A surface that mixes charged side chains with nonpolar patches poses a chemical problem: a binder must cover the patches without burying charges unpaired. The target here, a DUF3293 domain-containing protein from Xanthomonadales, presented such a site, rich in arginine and spread across strands, helices and loops. The binder was a helical protein of 66 residues. All structures and binding effects were computed; no binder was made or tested.

Target: MPSPSQLLDLYRETSYDVRLPGGTRSSLRIGKPVPEFLRLWGRRDWPLLFISACNPHSKQLSADDNHDRTRTLLSRLDRSRLRRLVGVGRLANQAWRETSFLVAGLSLESADRLAVEFGQNAIVVAVNPLSTRLRLYRNEWRTRIDNDADIMWTGR

Starting binder and first lead: MRRDSNLSREEIAALEDEVKELLARYRARGGKFTEEEADADHDALDLLYEDLSLEDLDAFFRRVRR

A model of the two together, with the target as the first chain:
């Protein structure tokens, strides 16, 4: 099992890919600005959130279980009527890494409830176009990870 | 949620064959895609989660996993 520091390194190396209407490719990356096309796509509906239902607590589930979880997340997001795109979190040529969704305008409070419900260690968040950050739900990791401007902590 | 799929039965069958081939290549490479395969995979995911009804999506995954 990777340490918290090793998991953070993987999150930083991950490309959070989406396809925009019309086929243009774009990606979020931890510590980088939001690309212009994604900023325009999400226009005024901050935050932008990249969230998965797959592999809770970074434990690999079966493909069937991950599909069921992704389908459930899809239904929840569709009830909000917020704009969304299908996303893929991938590490260097691993496109099946995790099916995800990019969502514009879901409040952080609502996102936190979804992330905890689906057992996610983290989600990817941009509250403005200047920086993409990792929002972490594993507060016990605070003492095992150095201070980092790219991390948002959510608990006490 | 989509009540009716935006793809024909022929289009869904073709997508099924493509995804099965992508999964076979993925496994043969030890859990990796080339950049072209990753693009095709993402295109497939867009069709699956944007253009299929929930019923057709569930049936699709059931067929591909066999």
């Amino acid at each position: 099992m990777p340490s918290p520091s090793q998991l953070l390194d993987l999150y930083r190396e991950t490309s959070y890919d989406v396809r925009l209407p019309g086929g243009t490719r774009s990606s979020l990356r931890i510590g980088k600005p939001v690309p212009e096309f994604l900023r325009l796509w999400g226009r005024r509906d901050w935050p932008l959130l990249f969230i998965s239902a797959c592999n809770p607590h970074s434990k690999q589930l079966s493909a069937d279980d991950n599909h069921d979880r992704t389908r459930t997340l899809l239904s929840r997001l569709d009830r909000s009527r917020l704009r969304r795109l299908v996303g893929v979190g991938r590490l260097a040529n691993q496109a099946w890494r995790e099916t995800s969704f990019l969502v514009a305008g879901l409040s952080l409070e609502s996102a936190d409830r979804l992330a905890v419900e689906f057992g996610q260690n983290a989600i990817v968040v941009a509250v403005n176009p200047l920086s993409t950050r990792l929002r972490l739900y594993r507060n016990e990791w605070r003492t095992r990870i150095d201070n980092d401007a790219d991390i948002m902590w959510t608990g006490r | 949620m989509r009540r009716d799929s935006n793809l024909s039965r022929e289009e869904i069958a073709a997508l099924e064959d493509e995804v099965k081939e992508l999964l076979a290549r993925y496994r043969a490479r030890g859990g990796k895609f080339t950049e072209e395969e990753a693009d095709a995979d993402h295109d497939a995911l867009d069709l699956l989660y944007e253009d299929l009804s929930l019923e057709d999506l569930d049936a699709f995954f059931r067929r591909v996993r066999r």

## Trial 1: F33E and E35Q

Binder loop residue F33 grazed target A95, while E35, on helix 2, formed a salt bridge with target R90. With F33E and E35Q together, predicted binding went down. The binder shifted, E33 rested against A95, and Q35 only skimmed R90 and nearby residues. Losing the charge pair may have mattered, but the mutations were not separated.

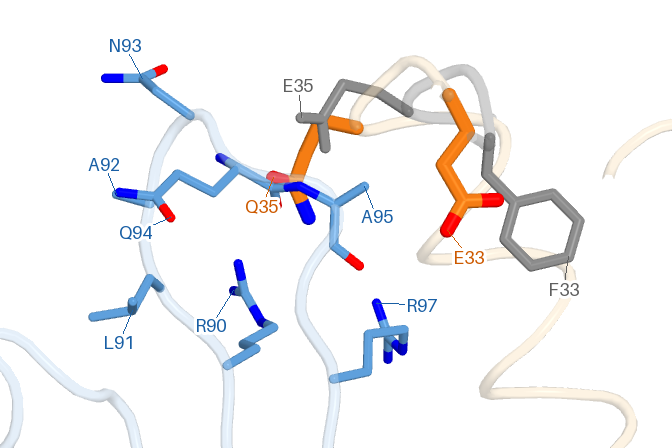
F33E and E35Q near target R90 and A95, with old side chains gray, new ones orange and target residues blue. The close-ups each come from a single predicted structure, whose polar contacts are dashed; the description keeps to bonds found in a majority of the models.

## Trial 2: H42Y

Binder H42, on helix 2, lay against target D17, V18, R19, G87 and V88 and hydrogen-bonded to the V86 backbone. H42Y impaired predicted binding. Tyrosine kept these contacts and added backbone hydrogen bonds to D17 and R19, but binder D58 lost its hydrogen bond to target H67. The larger ring may have subtly disturbed the fit.

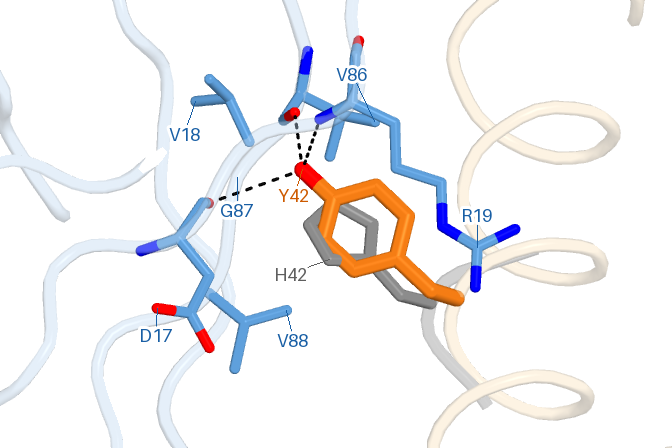
H42Y beside target D17, R19 and V86.

## Trial 3: D43Q and D58N

Binder D43, on helix 2, paired with target R19; D58, on helix 3, paired with target R71 and hydrogen-bonded to H67. D43Q with D58N was a large setback for predicted binding. No reliable placement emerged, plausibly because neutral amides could not replace carboxylates facing arginines.

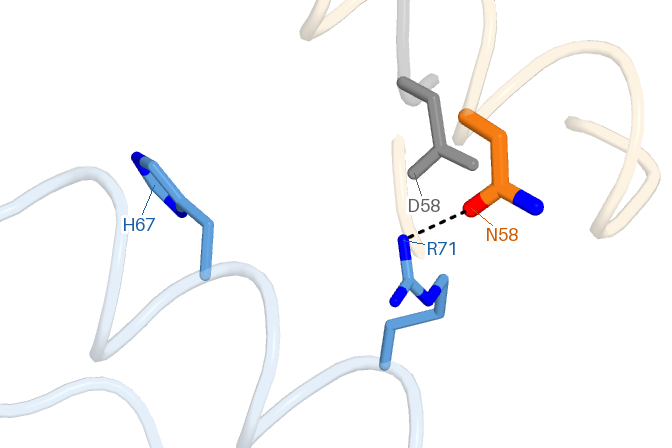
D58N near target H67 and R71.

## Trial 4: F33V

The binder's F33 made only glancing contact with target A95. With F33V, predicted binding fell. Valine brushed target Q94 and A95, and binder D58 again lost its hydrogen bond to target H67. The local contacts did not explain the decline.

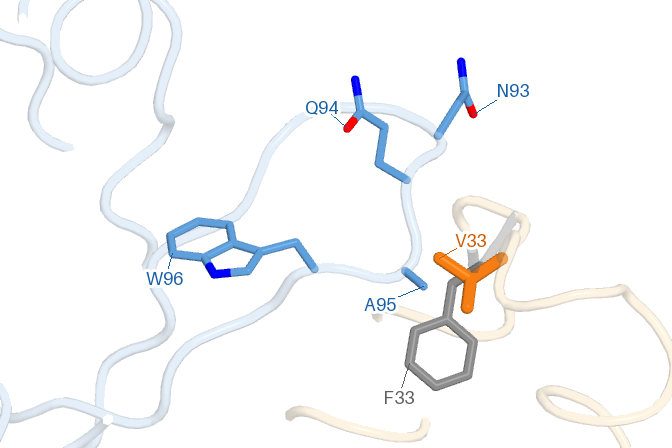
F33V near target Q94 and A95.

## Trial 5: Y49Q

Binder Y49, on helix 2, nestled against target T70, T99 and F101. Y49Q brought a severe impairment of predicted binding. The complex could not be modelled reliably, suggesting that flexible, polar glutamine was a poor substitute for a broad ring.

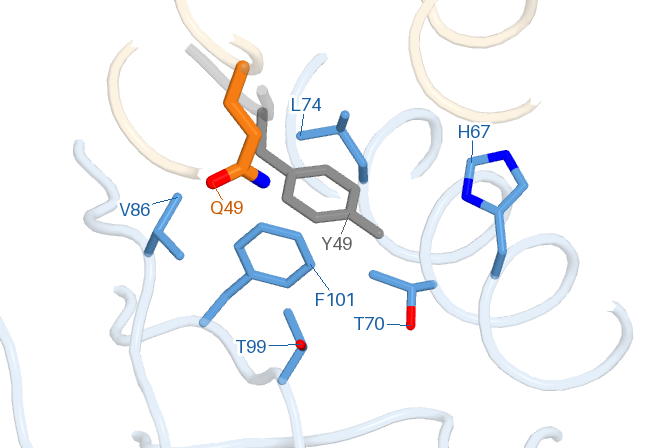
Y49Q overlaid on the earlier complex near target T70, T99 and F101.

## Trial 6: A38N

Binder A38, on helix 2, had no consistent target contact. Introducing A38N improved predicted binding, and this variant became the current lead. Asparagine hydrogen-bonded to the target's A95 backbone, and the binder moved, with its D39 trading target R19 and R25 for R97. The amide probably supplied a polar attachment that alanine could not.

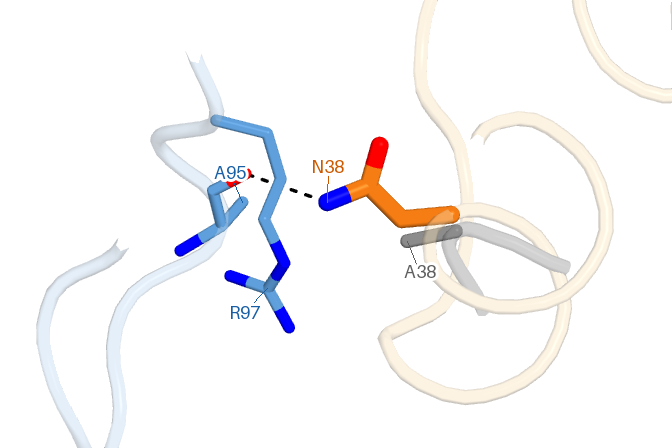
A38N beside target A95 and R97.

## Trial 7: Y49I

In the current lead, binder Y49 hydrogen-bonded to target H67 and also touched T70, T99 and F101. With Y49I, predicted binding dropped. Isoleucine met target L74, V86 and F101 in a shifted complex, without the H67 bond. Nonpolar bulk apparently replaced only part of tyrosine's role.

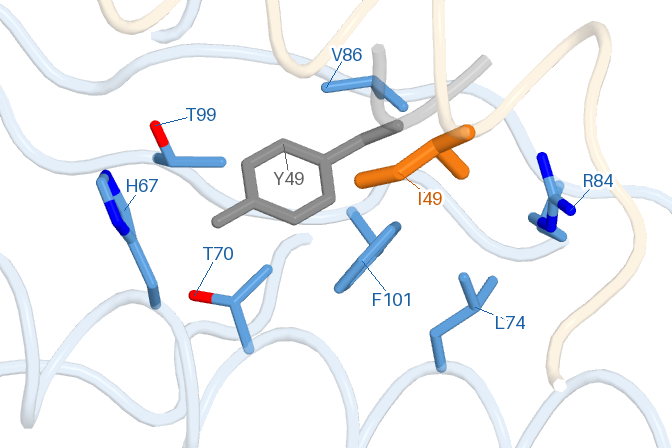
Y49I among target H67, L74, V86 and F101.

## Trial 8: H42M

Binder H42 now leaned on target R97. H42M produced a large enhancement of predicted binding and joined A38N in the current lead. The binder repositioned, losing its N38 bond to target A95, while methionine settled against target D17, V18, R19, R25 and V88. A flexible, nonpolar chain may have fitted these strands better than the rings of histidine or tyrosine, although tyrosine was tried in a different background.

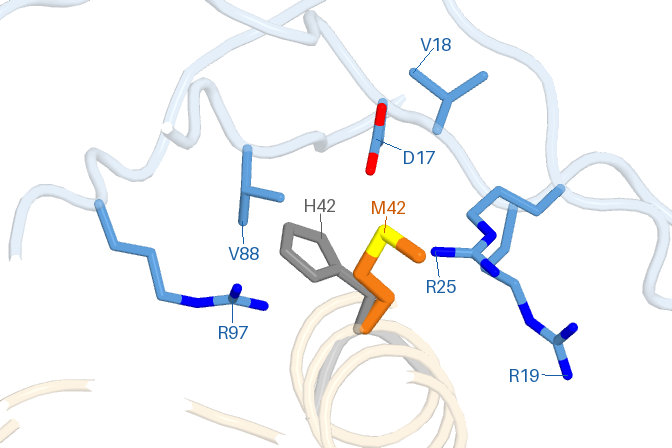
H42M near target V18, R19, R25 and V88.

## Trial 9: D41Y and D46A

On helix 2, binder D41 formed a salt bridge with target R97, and D46 lightly touched target R19 and V86. Together, D41Y and D46A improved predicted binding, and both were carried forward. After another shift, Y41 contacted target A63, A46 contacted V86, and binder Y26 hydrogen-bonded to the A63 backbone. Facing small nonpolar groups with uncharged side chains probably helped, though neither mutation could be credited alone.

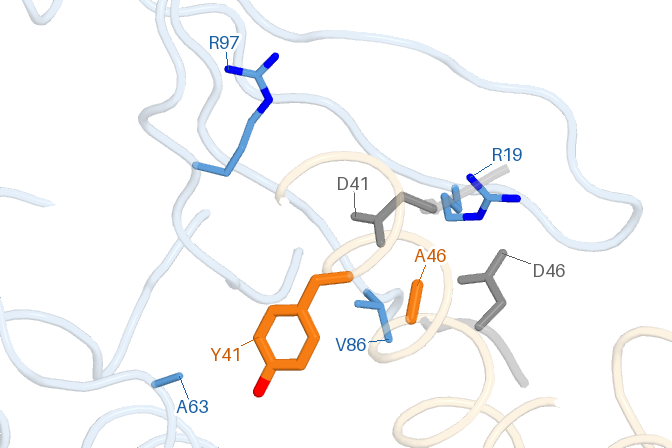
D41Y and D46A with target A63, V86 and R97.

## Trial 10: E35T

Binder E35 now lay along target N93, Q94 and A95 and paired with R97. With E35T, predicted binding stayed about level, and the current lead was retained. Threonine kept only the A95 contact, so the glutamate's salt bridge seemed dispensable in this arrangement.

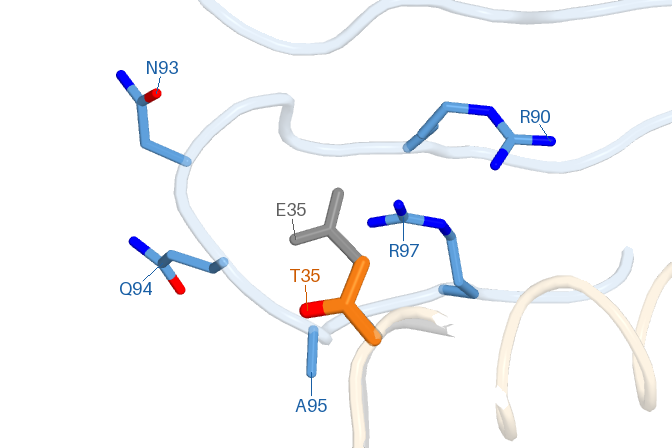
E35T near target Q94, A95 and R97.

## Trial 11: D4E

Binder D4, in the N-terminal loop, just reached target G22. D4E had essentially no net effect on predicted binding and was not kept. Glutamate found no regular partner, consistent with a peripheral position.

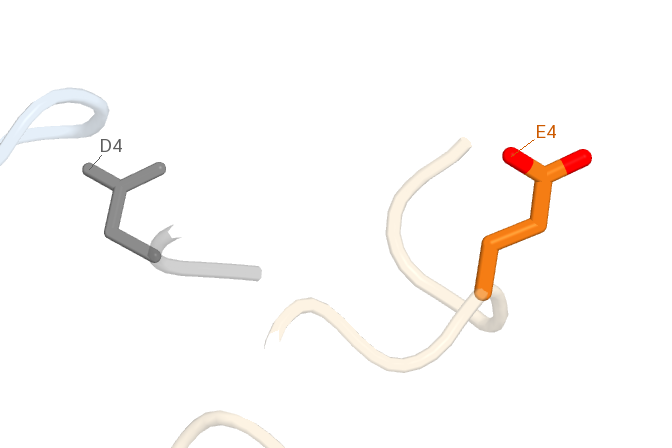
D4E, with no target residue close enough to be drawn.

## Trial 12: R65L

Binder R65, on helix 3, formed salt bridges with target D64 and D68 and hydrogen-bonded to the D64 backbone. R65L was a major setback for predicted binding. Leucine touched target H67 instead, and the binder shifted. Leaving the acidic patch without its positive partner was the likely cause.

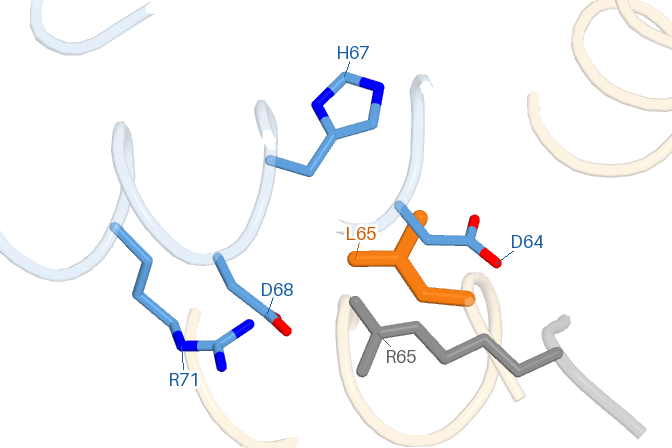
R65L near target D64, H67 and D68.

## Trial 13: Y41N

Binder Y41 rested on target A63. With Y41N, predicted binding fell sharply. Asparagine merely grazed target R97, and as the binder moved, its Y26 also left A63. The ring at position 41 probably helped seat both tyrosines there, a job that neither small polar residue, aspartate or asparagine, had done.

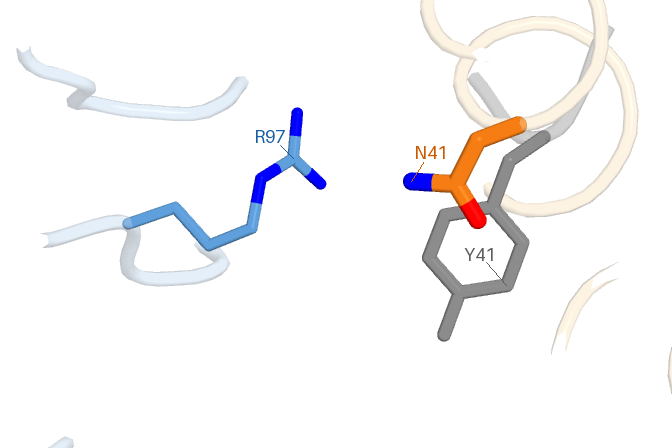
Y41N near target R97.

## Trial 14: L57F and F61Y

Binder L57 and F61, on helix 3, both pressed against target H67. Combining L57F with F61Y greatly impaired predicted binding. No dependable arrangement was found. Added bulk may have crowded the target helix, but either mutation could have been responsible.

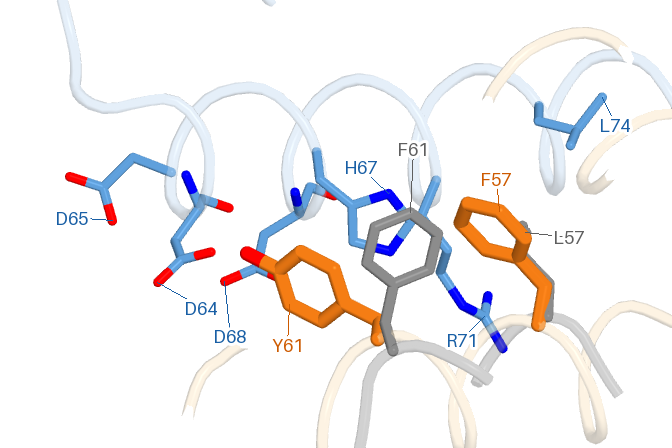
L57F and F61Y overlaid on the earlier complex near target H67 and R71.

## Trial 15: D58E

Binder D58 held a salt bridge to target R71. Introducing D58E set predicted binding back substantially. Glutamate touched R71 without forming the bridge, while binder L54 lost target R71 and binder L57 lost target H67. Since the charge was unchanged, the extra methylene probably spoiled the spacing.

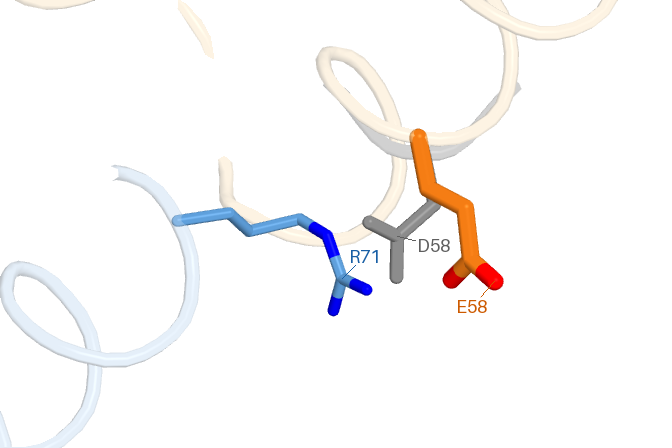
D58E beside target R71.

## Trial 16: Y49H

Binder Y49 hydrogen-bonded to target H67 and contacted T70, L74 and T99. With Y49H, predicted binding dropped steeply, and no trustworthy placement emerged. Alongside the glutamine and isoleucine results, this suggested a need for tyrosine's combination of a large ring and a far-reaching hydroxyl.

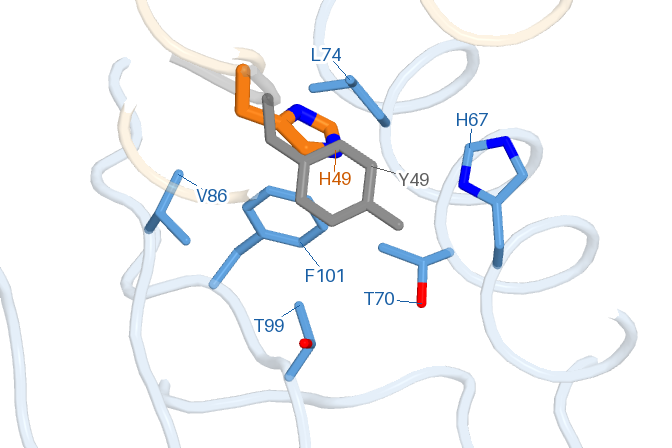
Y49H overlaid on the earlier complex near target H67, T70, L74 and T99.

## The final design and the target's preferences

The best design, from trial 9, carried A38N, D41Y, H42M and D46A. Its interface was modelled with confidence, and its predicted binding far exceeded that of the starting binder.

Final binder: MRRDSNLSREEIAALEDEVKELLARYRARGGKFTEEENDAYMDALALLYEDLSLEDLDAFFRRVRR

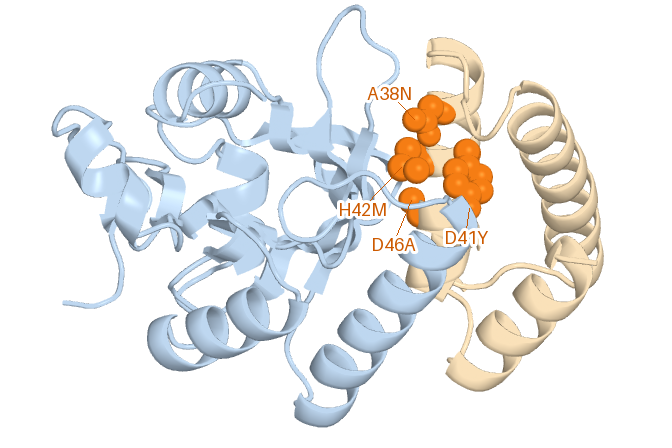
The final complex, with the target pale blue, the binder pale orange and the mutated side chains as orange spheres.

On binder helix 2, the predictions favored Y49 against target H67, T70, L74 and T99, flexible M42 over V88, R97 and T99, and aromatic Y41 on A63. Binder N38 supplied an amide to the target's A95 backbone. Small A46 against target V86, and acidic D39 and D43 facing target arginines, accompanied these choices, though none was tested alone.

On binder helix 3, the predictions favored a short carboxylate at 58 for target R71 and arginine at 65 for target D64 and D68, with L57 and F61 retained against H67. Binder positions 4 and 35 tolerated the single mutations tried. The changes to avoid were replacing Y49, putting tyrosine at 42 or valine at 33, shrinking Y41 to a polar residue, enlarging 57 and 61 together, lengthening D58, neutralizing it along with D43, and removing the charge at 65.